The binder covered a patch of the ribonuclease P protein component from the Patescibacteria group that takes in a helix, neighbouring strands and loops. Basic side chains surrounded much of this patch, with a glutamate and several hydrophobic residues among them. The binder was an antibody Fv, and every structure and outcome described here came from prediction, with no affinity measured.

Target sequence: MLPRVNRLNKQKDFEAVFSRGKLKQDSFLLVRGLPNTYEFSRFGFIVSTRVSKKAVARNRLRRQMSEIIRINLKRIKKGFDIVLAARAKLVGVSYKEMEDVLLGLLKNMNIYV

Starting Fv: VH: QVQLVQSGAEVKKPGASVKVSCKASGYTFTDYYMHWVRQAPGQGLEWIGKIDPEDGETHFNQKFEDRATLTVDRSTSTVYMELSSLRSEDTAVYYCAKLQYGALDYWGQGTTVTVSS VL: DIQMTQSPSSLSASVGDRVTITCRTSGNVDGNLAWYQQKPGKAPKLLIYNADWLEDAVPSRFSGSGSGTDYTLTISSLQPEDFATYYCQHSDIDSVTFGGGTKVEIK

Folding the sequences together gives this model.
């Protein structure tokens, strides 16, 4: 489970990232990143009903993305608010493929080493 | 279910002020920005400003900065928009709308304000 | 502030037609663009946000596309209930800008 300090919980914080964050995306994921003023990065995960109408499936995707971040947290730069949003094509990909896509987008954003 | 219910139609004379209310329900009121948008007859949508219901902080379209006021009553989950020094060109339908993910996902029913002699 | 140019300003179409509306922005909005439908006497209704994300309960004949400064709303097979005015919108955290609108009329 991602540590509490690394969770982007407030909706208005999502809006700041959505409005001003730099965008990197492909056919599987959208990632927006925005510098913050903290000594840690915070992560928010979005899976809409258009990705899956099943709440269990949406929660599974959120947990998988959150786990990928948790495992790789030491390799992600501090001081960013980051929103990760699933696209429909992410449904049915393997955990390893999801990890490769997610970390690749963070690397292209220059926040993963 | 999210609802934004606005106060009724207003008729005002030039130079007067109008205060329109917007009562929110069905979501956590203080979590989301509330925006105000107007539409003059036969015209497009014009953004007036926004308020953060949590702390009352506001931002306005420069056009309205000197005449518009946004306030909040957290105990009733209600936002108020006041426009002063009214002119005939302020005749419009005024909407409140809730922001999520950069878009206005829920809108009030609109309040018609008519400014005439 | 980002300026939004919609085209066309109006169009006439028949039921079943494919309709395309464009929104050009004065600067890169990175997909932070929404589309609204408005019928006379009604509040606008959100159709699409984040350029190509369909709002819940919106029919799948509506789709959005585009990147950078060029965005498109498409109605794949126009229905009688789709005759309305359509607006694009971009928001910064501190401002909101709408396009001028596109009126879709029955031919």
């Amino acid at each position: 489970m991602l540590p509490r300090v690394n969770r982007l919980n407030k909706q208005k914080d999502f809006e700041a990232v959505f409005s001003r964050g730099k965008l990197k995306q492909d056919s599987f994921l959208l990632v927006r990143g925005l510098p913050n003023t903290y000594e840690f990065s915070r992560f928010g995960f979005i899976v809409s009903t258009r990705v899956s109408k099943k709440a269990v499936a949406r929660n599974r995707l959120r947990r998988q993305m959150s786990e990928i971040i948790r495992i790789n947290l030491k390799r992600i730069k501090k001081g960013f608010d980051i929103v990760l949003a699933a696209r429909a094509k992410l449904v049915g990909v393997s955990y390893k493929e999801m990890e490769d896509v997610l970390l690749g987008l963070l690397k292209n954003m220059n926040i993963y080493v | 279910q999210v609802q934004l219910v606005q106060s009724g139609a207003e008729v005002k004379k030039p130079g007067a002020s109008v205060k329109v209310s917007c009562k929110a329900s069905g979501y956590t009121f203080t979590d989301y920005y509330m925006h105000w948008v107007r539409q003059a007859p036969g015209q497009g949508l014009e953004w007036i400003g926004k308020i953060d219901p949590e702390d009352g902080e506001t931002h306005f379209n420069q056009k309205f900065e000197d005449r518009a006021t946004l306030t909040v009553d957290r105990s009733t989950s209600t936002v108020y928009m006041e426009l002063s020094s009214l002119r005939s060109e302020d005749t419009a339908v005024y909407y409140c709308a809730k922001l999520q993910y950069g878009a206005l996902d829920y809108w009030g029913q609109g309040t018609t304000v008519t400014v005439s002699s | 502030d980002i300026q939004m140019t919609q085209s066309p300003s109006s169009l006439s179409a028949s039921v079943g037609d494919r309709v395309t509306i464009t929104c050009r922005t004065s600067g890169n909005v990175d997909g932070n663009l929404a589309w609204y439908q408005q019928k006379p006497g009604k509040a606008p209704k959100l159709l699409i946000y984040n350029a190509d994300w369909l709002e819940d309960a919106v029919p799948s004949r509506f789709s959005g596309s585009g990147s950078g400064t060029d965005y498109t709303l498409t109605i794949s097979s126009l229905q009688p209930e789709d005759f309305a005015t359509y607006y694009c919108q971009h928001s910064d955290i501190d401002s909101v800008t709408f396009g001028g609108g596109t009126k879709v009329e029955i031919k």

Binder residues carry H: or L: for the heavy or light chain, numbered sequentially along each chain rather than by an antibody scheme. Target residues have no prefix.

In the starting model, the heavy chain met Gln11, Lys12, Glu15 and Phe18 on the helix. The light chain reached Arg20 at the helix's end, Arg32 and Ala85 on the strands, and Arg50 and Arg87 in loops. Each variant was built on the best design so far and compared with it.

## Light 50 and 52

L:p.Asn50Val + L:p.Asp52Ser was predicted to diminish binding sharply. In CDR-L2, L:Asn50 had rested against Phe18 and hydrogen-bonded to Arg32, while L:Asp52 formed a salt bridge with Arg87. Valine has no polar side-chain group and serine no charge, which may explain why the model could no longer place the Fv reliably. The two effects could not be separated.

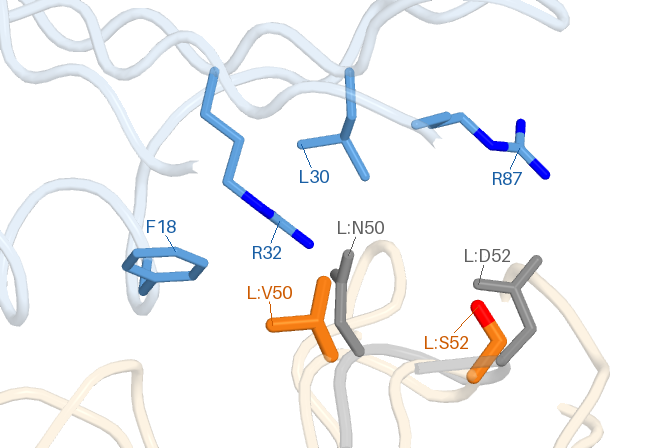
L:p.Asn50Val + L:p.Asp52Ser near Phe18, Leu30, Arg32 and Arg87, with old side chains gray, new ones orange and target residues blue. Dashes in these pictures mark polar contacts in a single prediction; the text goes by what most predictions agree on, which may be fewer bonds.

## Light 32

With L:p.Asn32Tyr, computed binding went down steeply. The CDR-L1 asparagine had only grazed Phe18, Ser19 and Arg32, and the variant had no trustworthy pose. Perhaps there was too little room for an aromatic ring.

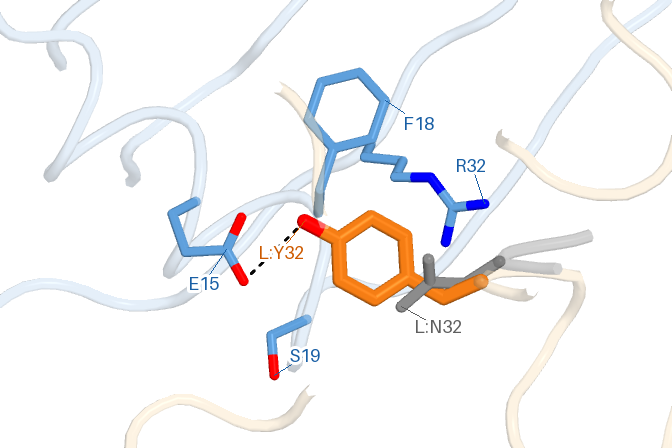
L:p.Asn32Tyr beside Glu15, Phe18, Ser19 and Arg32.

## Light 94

L:p.Asp94Trp made the modelled interaction much weaker. The CDR-L3 aspartate had paired with Arg20, whereas tryptophan found no consistent partner. H:Asp31 gained contact with Gln11 elsewhere, but that apparently did little to offset the missing salt bridge.

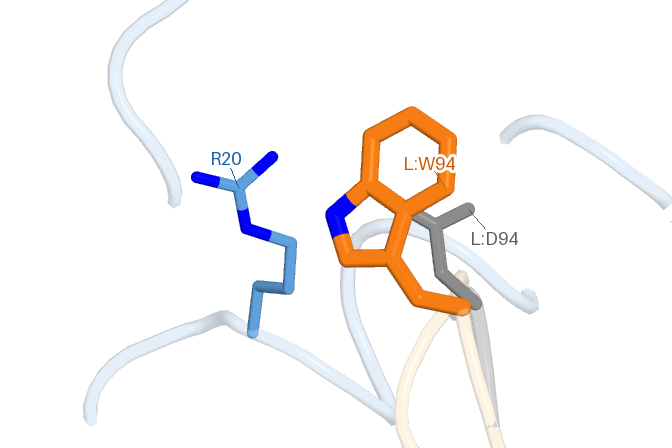
L:p.Asp94Trp near Arg20.

## Heavy 31 and 54

H:p.Asp31Ile + H:p.Glu54Leu was expected to hurt badly. H:Asp31 in CDR-H1 had brushed Gln11 and Lys12, and H:Glu54 in CDR-H2 had made a salt bridge with Lys12. Replacing both acids with hydrocarbon left the docking uncertain, plausibly because the lysine lost charge complementarity.

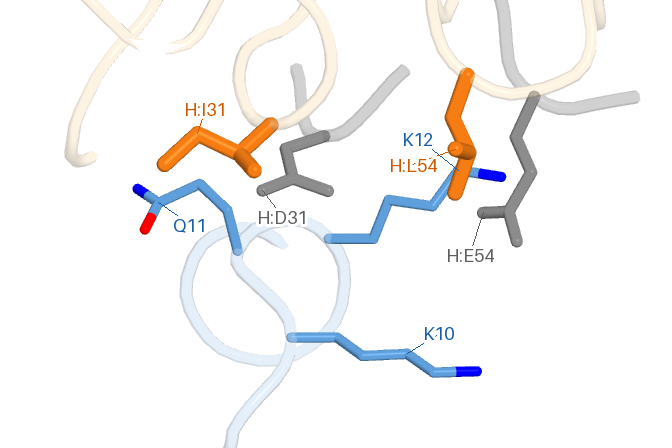
H:p.Asp31Ile + H:p.Glu54Leu near Lys10, Gln11 and Lys12.

## Heavy 100

Computed binding fell a long way with H:p.Gln100Ser. This CDR-H3 glutamine had made only glancing contact with Gln11 and Glu15, yet the serine variant could not be positioned with confidence. The contacts did not explain so large an effect.

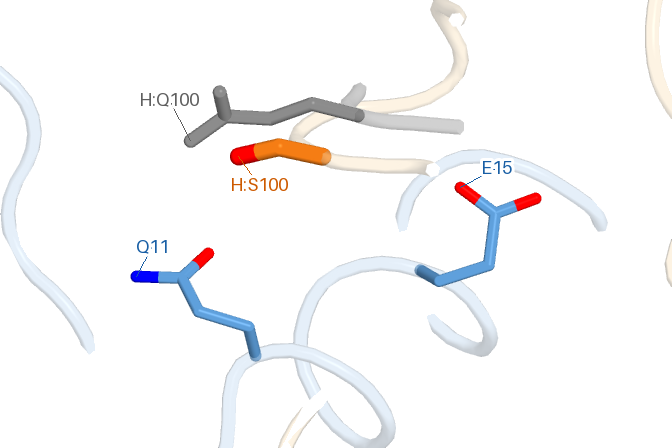
H:p.Gln100Ser beside Gln11 and Glu15.

## Heavy 52 and 54

For H:p.Asp52Asn + H:p.Glu54Pro, the modelled interaction got far weaker. Both CDR-H2 acids had formed salt bridges with Lys12, and H:Asp52 had also packed against it. No dependable pose emerged. Removing both charges was a likely cause, although proline could also have distorted the loop.

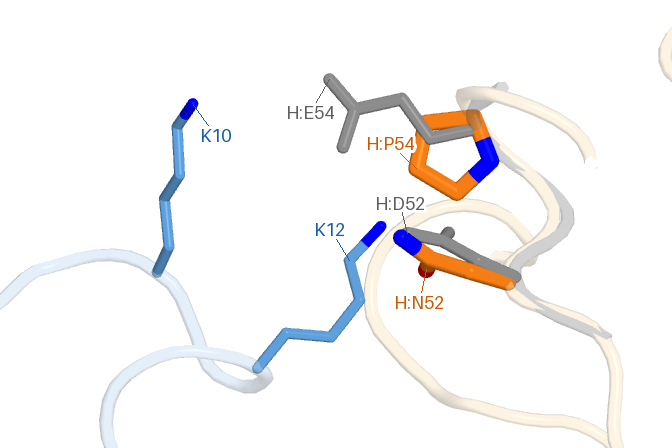
H:p.Asp52Asn + H:p.Glu54Pro near Lys10 and Lys12, with the variant superposed on the earlier design's pose.

## Heavy 52 and light 54

H:p.Asp52Asn + L:p.Leu54Phe was predicted to diminish binding severely. One mutation neutralized a partner of Lys12, and the other enlarged a CDR-L2 leucine that had leaned on Arg50. The complex again lacked a reliable arrangement. Both variants containing H:Asn52 suggested that the charge mattered, but neither isolated it.

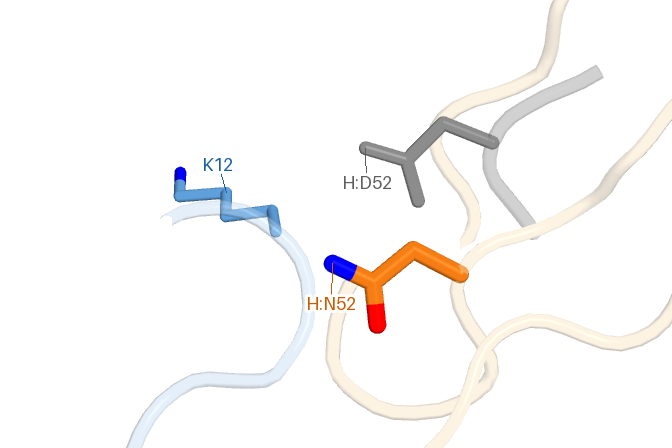
H:p.Asp52Asn next to Lys12.

## Heavy 99

H:p.Leu99Arg was predicted to boost binding. The CDR-H3 leucine had simply packed against Glu15. Arginine kept that packing and added a salt bridge to Glu15 and a hydrogen bond to Ser19, probably because its long chain could lie along the helix while presenting a charged tip. H:Asp31 also gained packing with Gln11, and H:Tyr33 with Glu15. This became the best design so far.

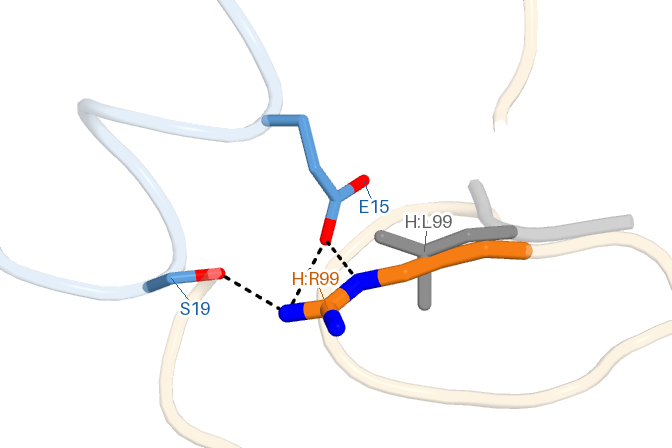
H:p.Leu99Arg beside Glu15 and Ser19.

## Heavy 30 and light 30

Computed binding went down with H:p.Thr30Glu + L:p.Asp30Tyr. In CDR-H1, glutamate preserved threonine's main-chain hydrogen bond to Lys12. In CDR-L1, tyrosine kept the main-chain bond to Arg32 but lost the aspartate's hydrogen bond to the Leu23 backbone. That loss was the more visible explanation, though either mutation could have contributed.

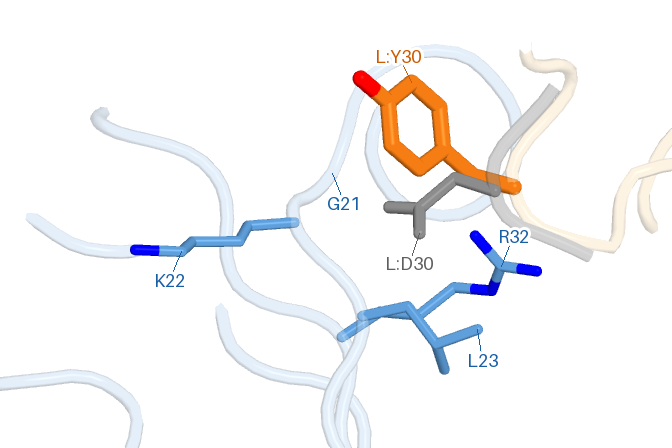
L:p.Asp30Tyr near Gly21, Lys22, Leu23 and Arg32.

## Heavy 30

H:p.Thr30Gln left predicted binding about the same. The hydrogen bond to Lys12 survived, as suited a contact made through the binder's backbone. H:Tyr33 lost its packing against Glu15 at no evident cost. Threonine was retained.

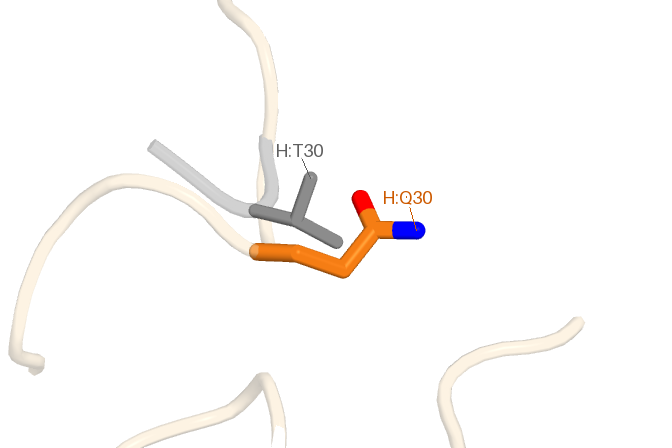
H:p.Thr30Gln, with no target residue near enough to be drawn.

## Light 50

The modelled interaction was essentially unchanged by L:p.Asn50Ser. Serine gave up the Phe18 packing and the Arg32 hydrogen bond, only skimming those residues and Leu30. The asparagine stayed, but its contacts seemed dispensable here. The earlier drop with L:p.Asn50Val + L:p.Asp52Ser may therefore have come from valine's branched, nonpolar shape or from losing the Arg87 salt bridge.

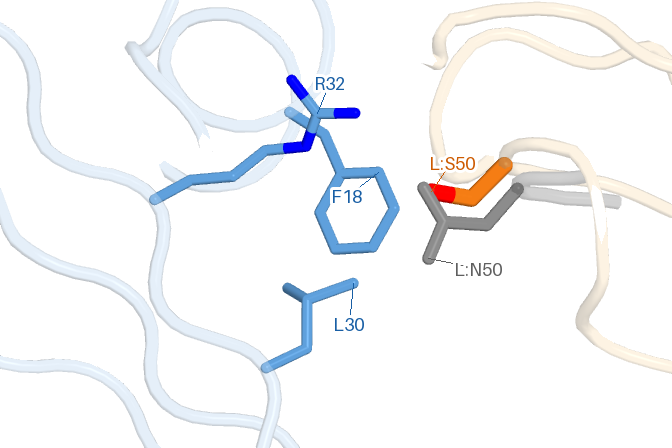
L:p.Asn50Ser near Phe18, Leu30 and Arg32.

## Heavy 101 and light 30

H:p.Tyr101Trp + L:p.Asp30Asn was expected to hurt. Tryptophan reproduced the CDR-H3 tyrosine's packing against Phe18 and Ile46 and its main-chain bond to Glu15. L:Asn30 still held Arg32 through its backbone, but hydrogen-bonded to the backbone of Gly21 instead of Leu23. The cost could have come from that shift, the lost charge or the larger ring.

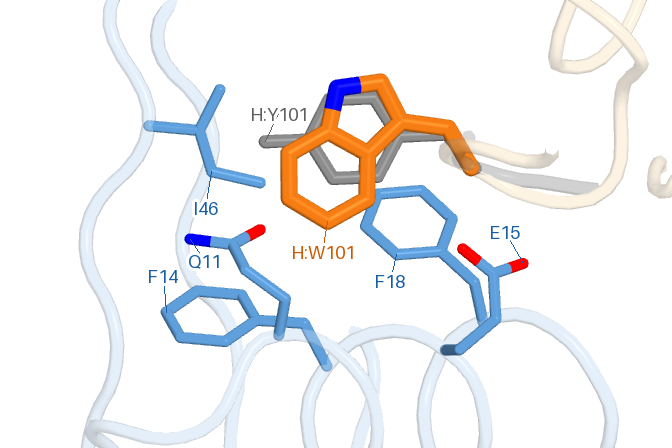
H:p.Tyr101Trp among Gln11, Phe14, Glu15, Phe18 and Ile46.

## Heavy 99 again

With H:p.Arg99Ile, the modelled interaction got much weaker. Isoleucine scarcely reached Glu15, the salt bridge and Ser19 hydrogen bond disappeared, and L:Ile93 also lost its packing against Glu15. Together with the leucine comparison, this suggested that the site favored arginine's reach and charge over a shorter hydrocarbon.

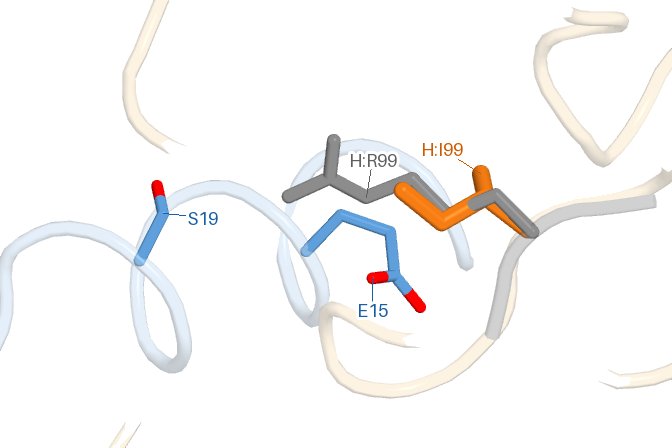
H:p.Arg99Ile beside Glu15 and Ser19.

## Light 56

L:p.Asp56Glu made no appreciable difference to computed binding. Both acids hydrogen-bonded from CDR-L2 to Thr49, so this loop contact seemed to accommodate an extra methylene. Aspartate was kept.

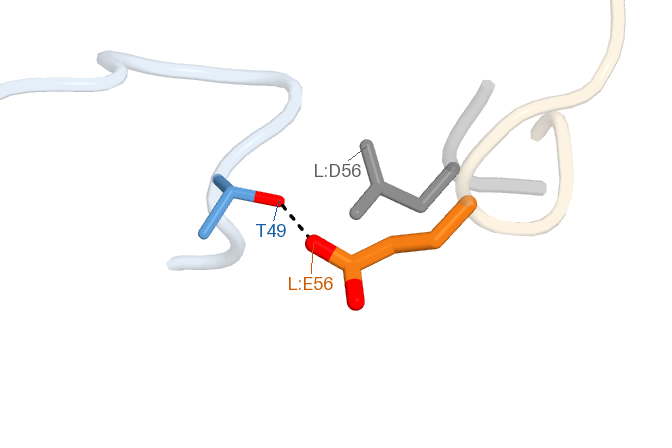
L:p.Asp56Glu next to Thr49.

## Light 53

L:p.Trp53Phe was expected to help. The CDR-L2 tryptophan had packed against Leu30 and Ala85 on the strands. Phenylalanine kept both contacts and added packing with Arg87, suggesting that the smaller ring fitted this surface more closely. It joined H:Arg99 in the best design so far.

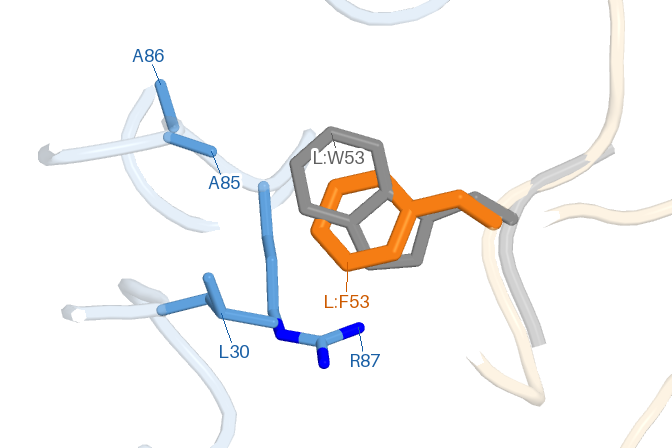
L:p.Trp53Phe near Leu30, Ala85, Ala86 and Arg87.

## Light 55 and 91

Computed binding went up with L:p.Glu55Gln + L:p.Ser91Gly. In CDR-L2, the main-chain hydrogen bond from position 55 to Arg50 faded to a marginal contact. In CDR-L3, serine had made no consistent target contact, while glycine just reached Ser19, and nearby L:Ile93 shifted its packing from Arg20 to Ser19. Glycine may have let the loop settle differently, but the contacts did not clearly explain the gain, and neither mutation was tested alone. Both were carried forward.

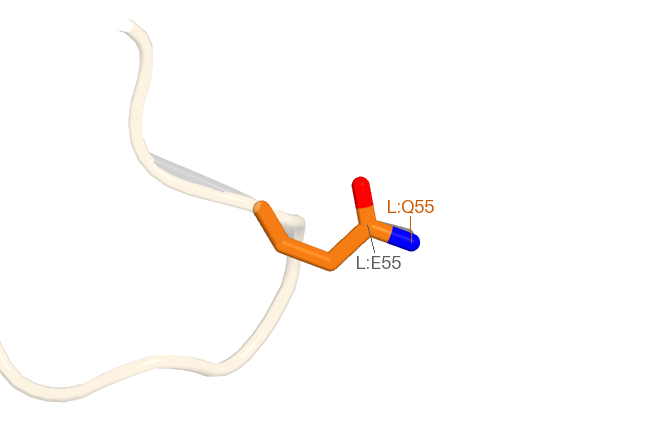
L:p.Glu55Gln, with no target residue close enough to appear.

## Light 30 and 93

L:p.Asp30Pro + L:p.Ile93Val was predicted to diminish binding. Proline retained the main-chain bond to Arg32 but lost the hydrogen bond to Leu23. In CDR-L3, isoleucine had covered Glu15, Ala16 and Ser19, whereas the shorter valine packed only against Glu15. The neighbouring L:Asp94 also lost its salt bridge with Arg20. Any of these losses could have mattered.

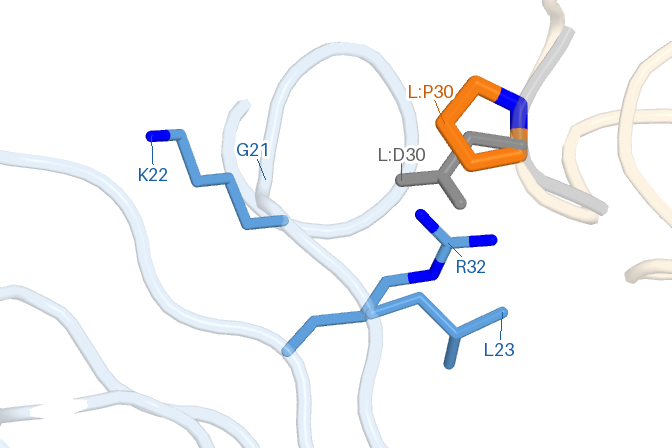
L:p.Asp30Pro near Gly21, Lys22, Leu23 and Arg32.

## Heavy 102

H:p.Gly102Leu made the modelled interaction far weaker. Leucine kept this CDR-H3 position's main-chain bond to Glu15 and added packing with Glu15, Phe18 and Ser19. The light chain also gained contacts with Arg32, Phe18 and Thr49. However, H:Asp31, H:Tyr33 and H:Asp52 lost their packing against Gln11, Glu15 and Lys12, respectively. The new side chain may have acted as a wedge, tilting the heavy chain away from the helix.

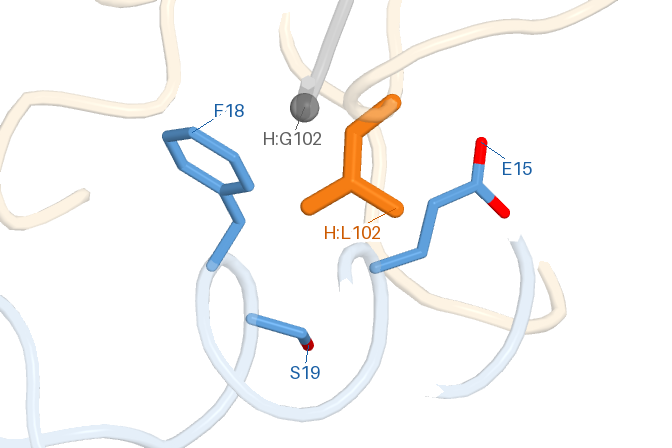
H:p.Gly102Leu beside Glu15, Phe18 and Ser19.

## The resulting design

The best design overall carried H:p.Leu99Arg + L:p.Trp53Phe + L:p.Glu55Gln + L:p.Ser91Gly. Its predicted binding was far stronger than that of the starting Fv, and its interface was modelled with confidence.

Final Fv: VH: QVQLVQSGAEVKKPGASVKVSCKASGYTFTDYYMHWVRQAPGQGLEWIGKIDPEDGETHFNQKFEDRATLTVDRSTSTVYMELSSLRSEDTAVYYCAKRQYGALDYWGQGTTVTVSS VL: DIQMTQSPSSLSASVGDRVTITCRTSGNVDGNLAWYQQKPGKAPKLLIYNADFLQDAVPSRFSGSGSGTDYTLTISSLQPEDFATYYCQHGDIDSVTFGGGTKVEIK

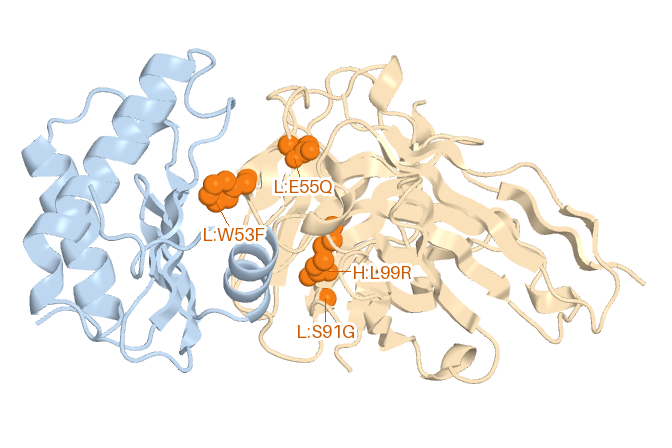
The final complex, with the target pale blue, the binder pale orange and side chains that differ from the start as orange spheres.

## What the target wants

The predictions favored matching charges along the helix: H:Arg99 for Glu15 and Ser19, H:Asp52 and H:Glu54 for Lys12, and L:Asp94 for Arg20, which L:Asp92 also engaged. They supported keeping L:Asp52 opposite Arg87 and L:Asp30 beside the Leu23 backbone. Among these acids, only L:Asp94 was replaced on its own, so the case for the others was less direct.

For packing, the preferred design used a compact aromatic at L:Phe53 against Leu30, Ala85 and Arg87, H:Tyr101 against Phe18 and Ile46, and L:Ile93 along the helix. L:Gln55 and L:Gly91 were favored as a pair. Conservative polar substitutions were tolerated at H:Thr30, L:Asn50 and L:Asp56.

The predictions argued against trading interface charges for hydrophobic groups, adding bulk at L:Asn32 or H:Gly102, and shortening H:Gln100. Extra contacts were favored when the existing grip on the helix was preserved.